# Designing a minibinder against rubrerythrin

The target is rubrerythrin from Chrysiogenaceae, possibly a single domain of it.

Target sequence: MSKETLISYLNKQLHSEYQAMHTYMYHAATLQNEELAAALREFCREEQNHAIMLMDLIEHMGGVPEASCEVNVDQEDDILSSLVMSIAEEDSAVQMYTMIRDLMETPAQRTIIESTIAEEKRHHAVLQDLLAKAKKQMF

Starting binder: DEEEPERLFRRFKRRLQGADDVDDKLEAVLEFFQEVMDQMEDEDPDEFEEYVEEDYEELLGNDNRFIRKIKQKLLQFIEMAKMRQE

The two are predicted to dock like this:
Amino acid sequence: MSKETLISYLNKQLHSEYQAMHTYMYHAATLQNEELAAALREFCREEQNHAIMLMDLIEHMGGVPEASCEVNVDQEDDILSSLVMSIAEEDSAVQMYTMIRDLMETPAQRTIIESTIAEEKRHHAVLQDLLAKAKKQMF
Amino acid sequence: DEEEPERLFRRFKRRLQGADDVDDKLEAVLEFFQEVMDQMEDEDPDEFEEYVEEDYEELLGNDNRFIRKIKQKLLQFIEMAKMRQE
């Protein structure tokens, strides 16, 4: 795989992190449920760290991190639908980071990506618990 | 297991049509995403994309905003699968 192609993949994942940050930030700011909002604020901070890590990787490879992209937060989605979509996004992120990990040249880079995968898997698990809690409160 | 993508879409449609409340509807969506993700491990993503472009909208329609968002997520999963094969 060419270095240019890998940089393209890293930038696509970077855009996904921007999308996740804005989705979690919006819902954390607008929800009445403090337990859910607090969890989403933490997720937003972790996705920000992932974006910074990706920018650092791209820059070290001689690429240019793409500083902006189109982000779509659907303000009309109810929270249950948004949580379902976020669970799917976390699954997608795990798969993408697994591919990126296998393409990293150094053990240190692979370790950083493995830590990121673990965080995305934790987000997936926590989101499923939050969905279950949100369903009970909305019956 | 490996099955025709059209069968996955029909199962999803049946679960949605049989859903009596929001809980059943959301469970159907989560199961559908899991089934699609499992199938993408073994499926040709270009071939799966053809099913999404042709059969998904025919079976599920395009009038419902949520159904359109689900289609968008499927196309994202397919793009990731294509990147993995490169």

Every structure here is computed, and every effect comes from comparing predicted interfaces rather than from measurement.

## Across helices 2 and 4

What does the binder mutation set L30Q/F66H/E79F do to predicted affinity? It reduces it relative to the starting design, our baseline. On helix 4, F66 packs against target M85 and E79 forms a salt bridge with target K12, while L30 on helix 2 has no steady contact. The variant cannot be placed reliably, so its contacts are unknown. Losing either nonpolar surface or the charge pair could be responsible.

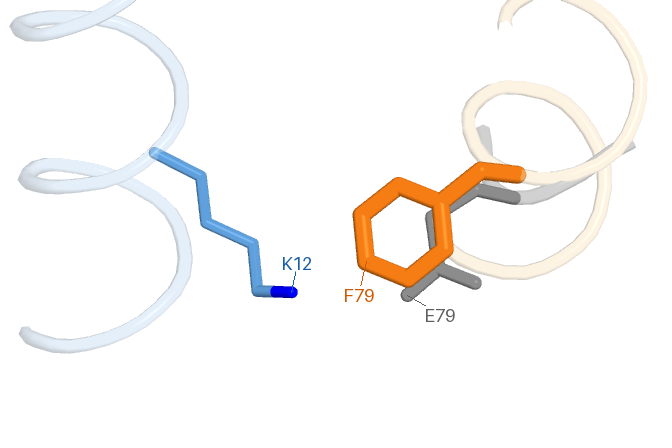
E79F near target K12, overlaid on the baseline pose, with the old side chain gray, the new one orange and target residues blue. Throughout, dashed lines are the polar contacts of just the one model drawn; the text follows the consensus of the predictions, so the two can differ.

If D20G/L26E/M37L were made, would predicted binding suffer? Yes, it would, and the model finds no convincing pose. In the baseline, loop residue D20 makes no lasting contact, while on helix 2, L26 rests against target V84 and M37 against target Q95. Putting a charged glutamate beside a valine is a plausible cost, though the other mutations may contribute.

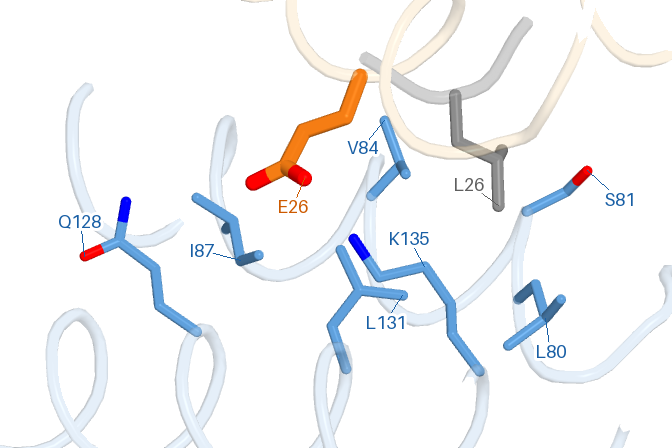
L26E among target L80, S81, V84 and I87.

Is modelled binding preserved in the L26E/K73L/M83F variant? No, it is reduced, again without a dependable pose. Besides changing L26, this design removes the salt bridge from K73 to target E89 and puts a rigid ring at binder position 83, where methionine lies against target Y9 and M99. Both of these positions are on helix 4. L26E recurs in a weaker design, but it has not been tested alone.

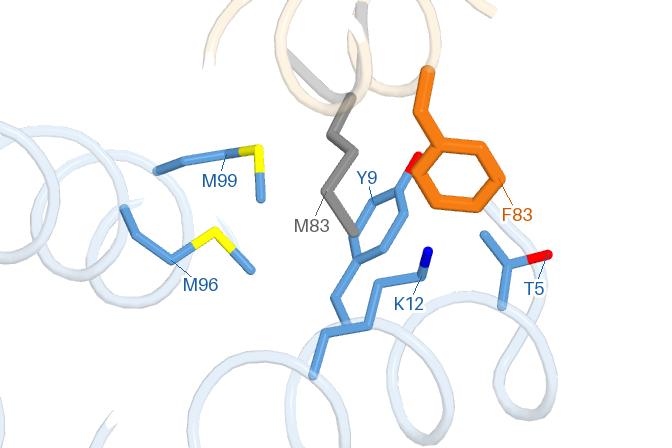
M83F near target Y9, M96 and M99, overlaid on the baseline pose.

Does the F77R/M83F variant gain or lose predicted affinity? It loses affinity, and its placement is uncertain. F77 on helix 4 lies against target S92, and arginine replaces that ring with a long, charged chain. Phenylalanine at binder position 83 may also fit less easily than flexible methionine, but the two effects cannot be separated. The starting design remains the baseline.

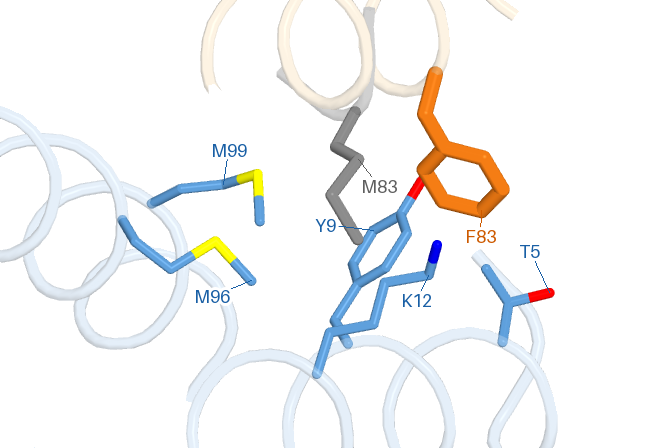
M83F from this double mutant, overlaid on the baseline pose near target T5, Y9 and M99.

## Helix 4 and its surroundings

Is Q76N/F77V/R84K expected to strengthen binding? No, it is probably neutral, so the baseline stays. Binder position 76 has no steady contact either way, V77 gives up the packing on target S92, and K84 lies against target M99 as arginine does. Elsewhere, binder K25 gains a hydrogen bond to target S81, and binder R65 loses its salt bridge to target D77. The F77 ring appears dispensable in this combination.

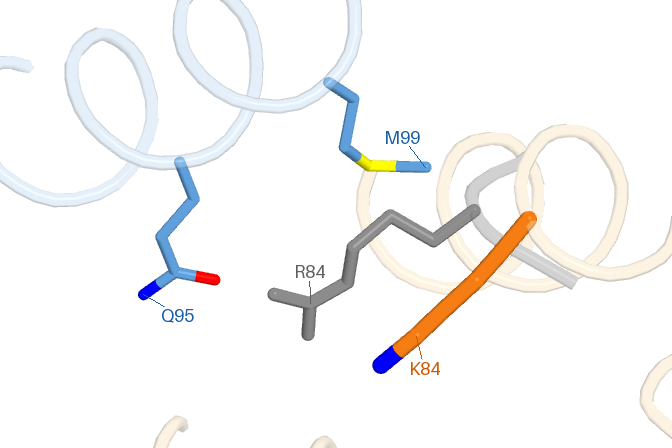
R84K beside target Q95 and M99.

What does R65A/Q76N/E86K do to predicted affinity? It leaves it about the same, and the mutations are not kept. R65 on helix 4 forms salt bridges with target D74 and D77, whereas alanine retains only packing on the former. N76 grazes target S16, and K86, in the binder's tail, loses faint contact with target M1 and T5. The R65 salt bridges may be worth little, or a new hydrogen bond from binder K25 to target S81 may compensate.

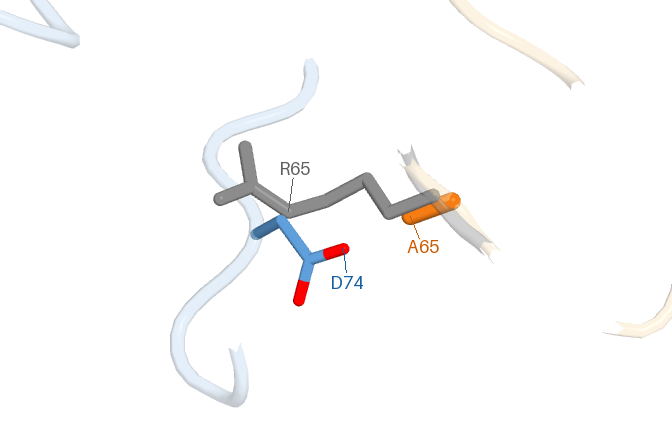
R65A beside target D74, with the old binder overlaid on the new pose.

If F77R were made alone, would modelled binding suffer? Yes, it would. The ring against target S92 is gone, and no trustworthy pose emerges. Since a design with valine here holds steady, losing the ring is unlikely to be the whole explanation. Arginine may instead be awkward in these surroundings, with positively charged binder K73 one helical turn away.

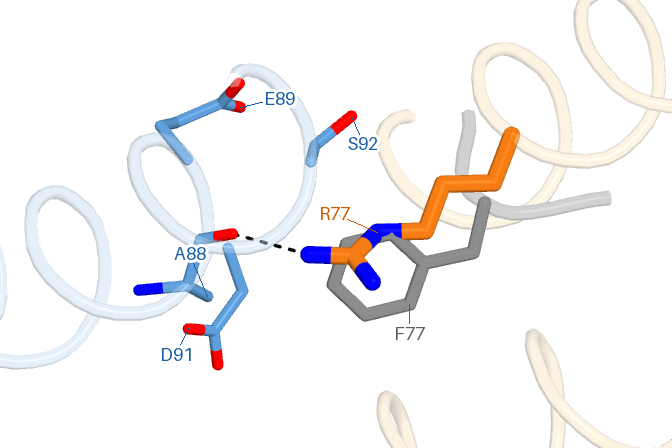
F77R near target A88, E89, D91 and S92.

Is predicted binding preserved in the F33Y/E79H variant? No, it is reduced, and the binder has no clear placement. F33 on helix 2 packs against target A88, whose methyl group offers a tyrosine hydroxyl nothing to bond with. Histidine at binder position 79 also removes the negative charge paired with target K12. Either change could matter.

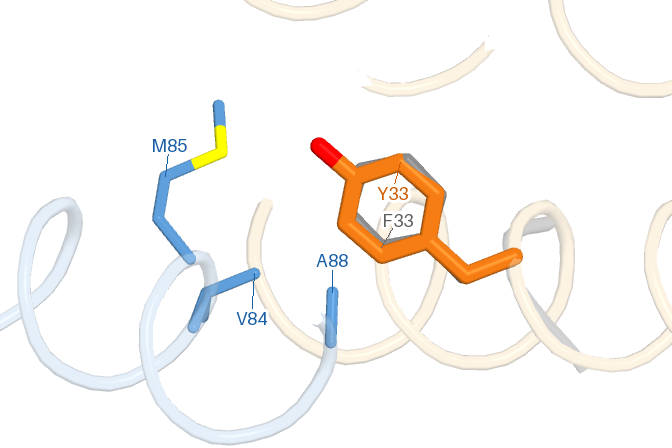
F33Y near target V84, M85 and A88, overlaid on the baseline pose.

Does the Q76N/F77Y/R84I variant gain or lose modelled affinity? It loses affinity, with no reliable pose to inspect. Q76N has already appeared in neutral designs, which points toward the added hydroxyl near target S92 or the isoleucine near target M99. The cause remains unresolved, and the baseline is unchanged.

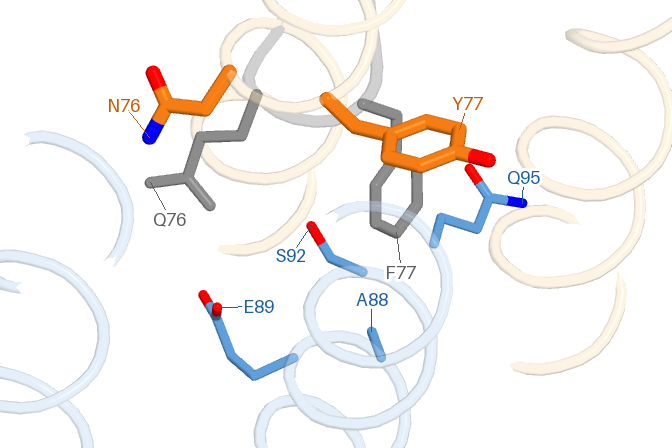
F77Y and Q76N near target E89, S92 and Q95, overlaid on the baseline pose.

Is K73L/F77R expected to strengthen binding? Yes, it is, and this design becomes the baseline. L73 gives up lysine's salt bridge with target E89 and packs across target M85, A88 and E89. R77 forms a salt bridge with target D91 and a hydrogen bond with target S92. Binder D21 also pairs with target K135, and binder K25 bonds to target S81.

F77R alone lowers predicted affinity, so adding K73L reverses its outcome. Leucine may seat the helix better while removing a positive charge next to the arginine. Whether K73L would help alone is untested.

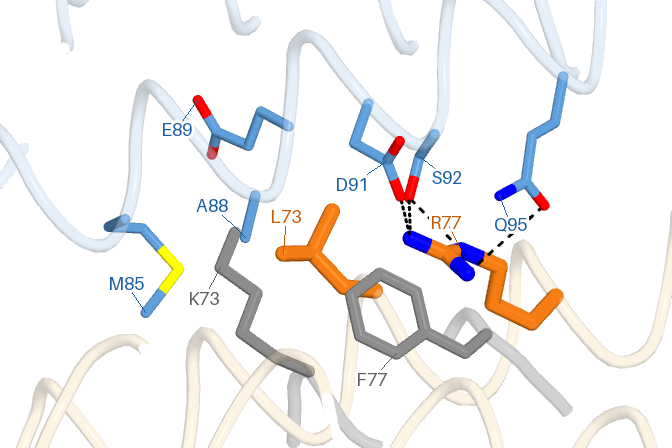
K73L and F77R against target M85, A88, E89, D91 and S92.

## Helix 2 and the middle of the interface

What does D23H do to predicted affinity? It raises it greatly, and D23H joins the baseline. Near the start of helix 2, D23 forms a salt bridge with target K135. The pose shifts in the variant, where H23 hydrogen-bonds to target D78 and packs against target D78 and L80. Binder E27 takes over the pairing with target K135, and binder L26 settles against target S81, while binder D21 and V22 lose contacts.

Histidine plausibly suits this spot because it offers a ring to the leucine and a hydrogen-bond donor to the aspartate, which another aspartate would repel.

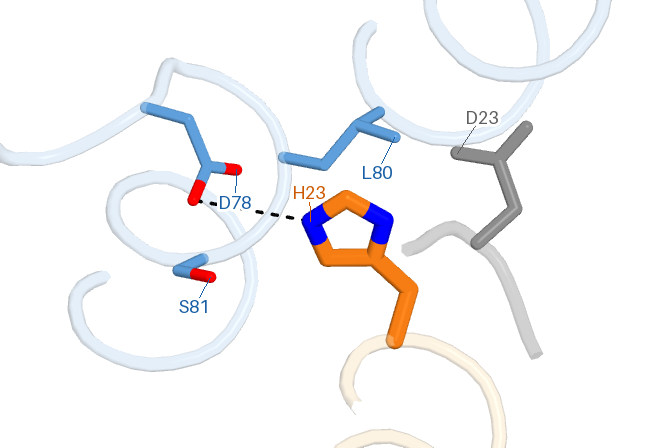
D23H near target D78, L80 and S81, with the old binder overlaid on the new pose.

If E27D/K69E/L73I were made, would predicted binding suffer? Yes, it would. The shorter D27 keeps the salt bridge to target K135 but loses the packing. On helix 4, E69 still touches target M85 but brings a negative charge close to target E89. I73 keeps contact with target E89 while losing target A88 and S92. Repulsion and poorer packing probably share the cost.

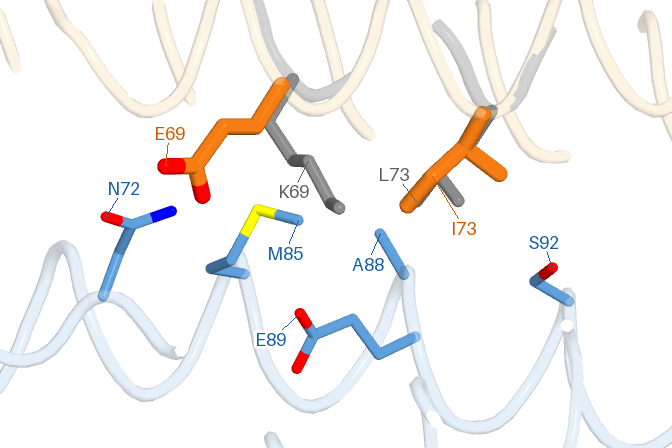
L73I and K69E near target M85, A88, E89 and S92.

Is modelled binding preserved in the E27F/F33I/I70V variant? No, it is sharply reduced. F27 loses the interaction with target K135, and I33 no longer reaches target A88. On helix 4, I70 packs against target M85 and A88, but the smaller valine only brushes the methionine. The pose shifts, separating binder H23 from target D78 and breaking the hydrogen bond from binder Q34 to target D91. Shrinking side chains in the middle while removing a charge pair seems to unsettle the wider interface.

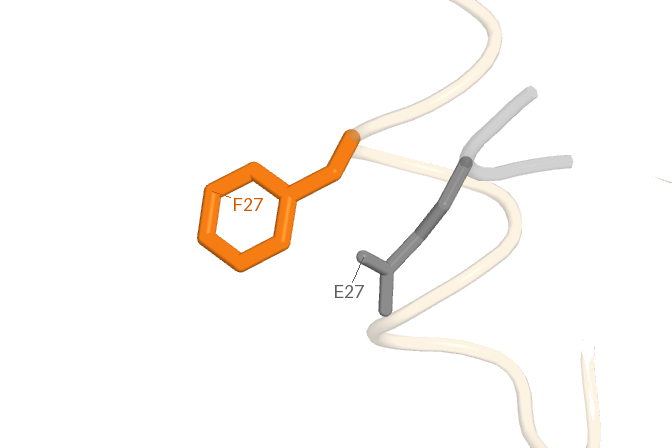
E27F, with the old binder overlaid on the new pose and no target residue close enough to draw.

Does the F33K/E41M/F66M variant gain or lose predicted affinity? It loses affinity. K33 trades packing on target A88 for a salt bridge with target D91 and a hydrogen bond with target S92. M41, on helix 2, loses a faint contact with target Q95, while M66 keeps phenylalanine's contacts with target D77, S81 and M85. Binder H23 again loses target D78. The new polar interactions apparently fail to make up for what is lost.

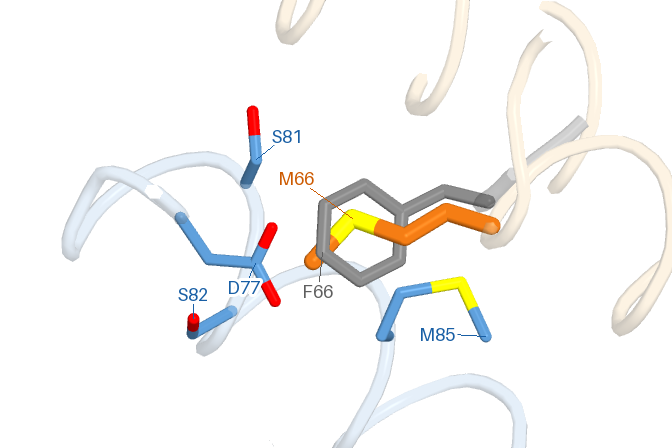
F66M against target D77, S81, S82 and M85.

Is Q34N/M37S/I70R expected to strengthen binding? No, it is predicted to weaken it greatly, and no credible pose remains. On helix 2, the shorter N34 may not reach target D91, and S37 removes a side chain that lightly touches target Q95. R70 places a large, charged group where isoleucine meets nonpolar target M85 and A88. That looks like the harshest mismatch, though it is not isolated. The baseline remains D23H/K73L/F77R.

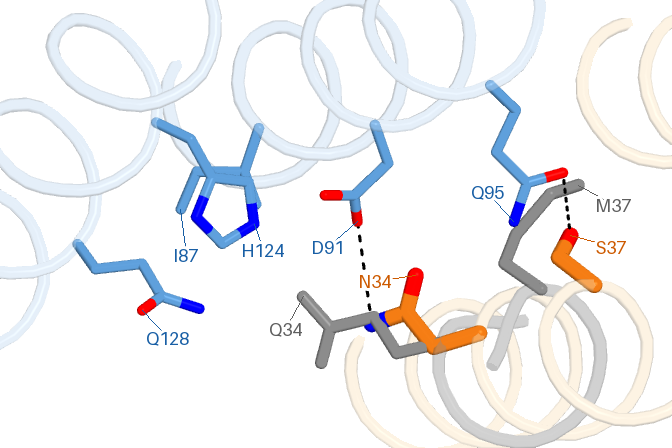
Q34N and M37S near target D91, Q95 and H124.

## The rim of the interface

What does H23V/Q76M do to predicted affinity? It leaves it essentially unchanged, so the baseline stays. V23 loses the hydrogen bond to target D78 but still packs against target L80. M76 likewise loses a hydrogen bond, to target S92, but keeps its packing on target M96. Binder F66 gains contact with target S82. Packing may matter more than hydrogen bonding at these positions, although the mutations could offset each other.

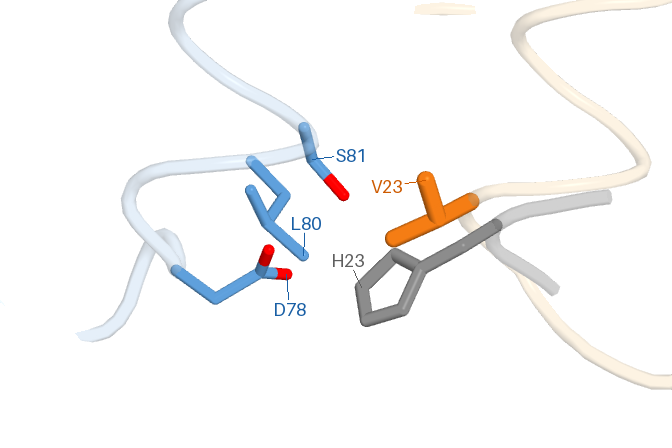
H23V beside target D78, L80 and S81.

If F66I/E79S/R84I were made, would modelled binding suffer? No, it would improve, and all three mutations enter the baseline. I66 keeps contact with target S81 and M85 but leaves target D77. S79 gives up the salt bridge to target K12 and just brushes target Y9. I84 exchanges a salt bridge with target D102 for nonpolar packing on target M99. Binder R65 also pairs with target D74, and binder L26 packs against target V84.

Better nonpolar fit may outweigh the lost charge pairs, but no single mutation can take the credit. R84I also appears in an earlier, weaker design, so its value may depend on its neighbours.

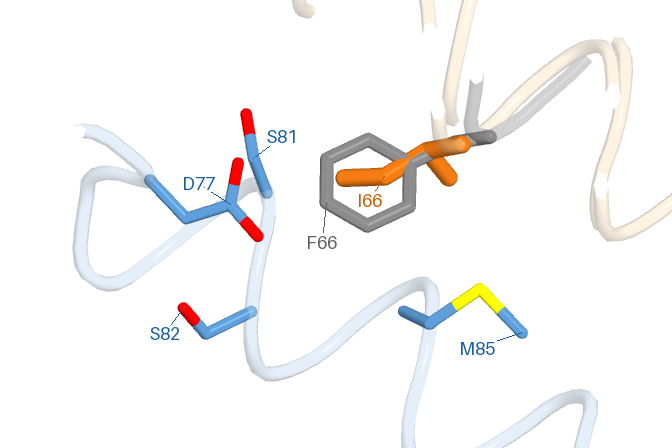
F66I near target D77, S81, S82 and M85.

Is predicted binding preserved in the H23S variant? No, it falls steeply. Serine loses the hydrogen bond and packing with target D78 and only skims target L80 and K135. Binder L73 gains contact with target M85, to little apparent benefit. The valine design also lacks that hydrogen bond yet holds steady, which suggests that binder position 23 chiefly needs enough nonpolar surface to cover target L80.

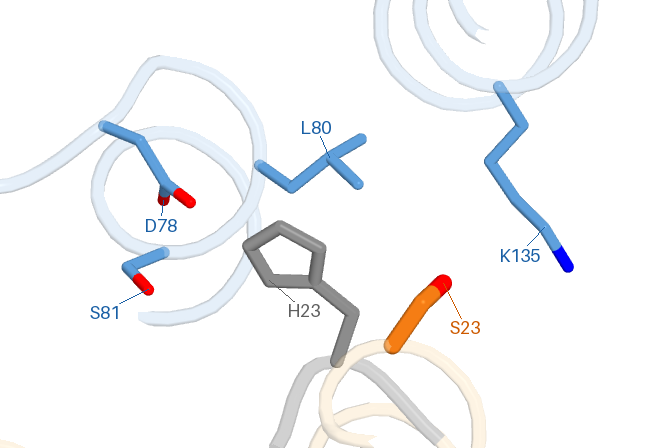
H23S near target D78, L80 and K135.

Does the E41Q variant gain or lose predicted affinity? It loses affinity and is not kept. E41 on helix 2 has no steady contact in this baseline, and glutamine only grazes target Q95. The mutation removes a negative charge, but the contacts do not explain the loss.

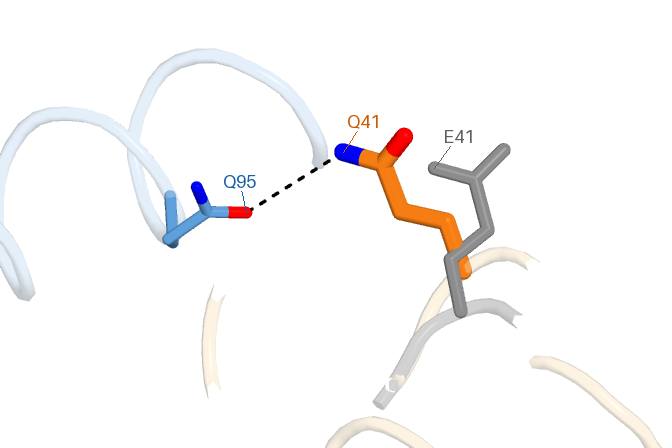
E41Q near target Q95.

## What this target wants

The best design carries D23H/F66I/K73L/F77R/E79S/R84I. It is predicted to bind far better than the starting design, with a confidently modelled interface.

Final binder: DEEEPERLFRRFKRRLQGADDVHDKLEAVLEFFQEVMDQMEDEDPDEFEEYVEEDYEELLGNDNRIIRKIKQLLLQRISMAKMIQE

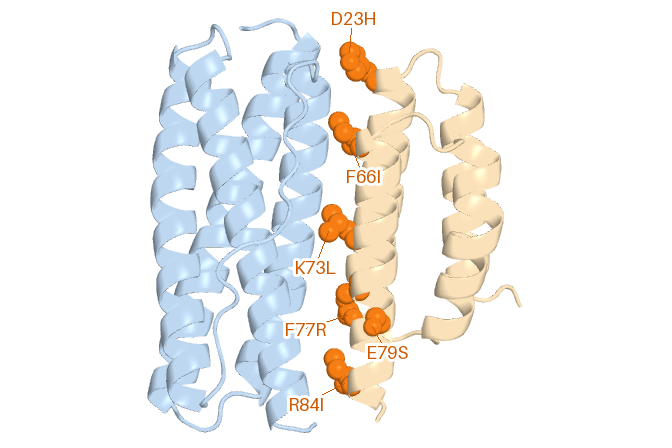
The whole final complex, with the target pale blue, the binder pale orange and side chains that differ from the start as orange spheres.

The predictions favor a nonpolar middle built from both helices. Binder L26, L30 and F33 cover target V84, I87 and A88, while binder I66, I70 and L73 cover the stretch from target S81 to S92. Further along, binder M80, M83 and I84 meet a patch that includes target Y9, M96 and M99. Most of these positions change only in combinations, so their individual importance is inferred.

The clearest single preference is at binder position 23, for a side chain that packs on target L80. Histidine does so while bonding to target D78, and valine appears acceptable alongside Q76M. Arginine at binder position 77 is favored when paired with L73, and in the final model it hydrogen-bonds to target Q95. Around the nonpolar middle, binder E27 pairs with target K135, and binder Q34 bonds to target D91 and H124. The salt bridges from binder positions 65, 79 and 84 appear more expendable.

The predictions argue against serine or aspartate at binder position 23, R77 alongside K73, and replacing E41 with glutamine. More tentatively, they argue against negative charge near target E89, charged side chains at binder positions 26, 33 and 70, and smaller side chains that pull away from target M85 and A88.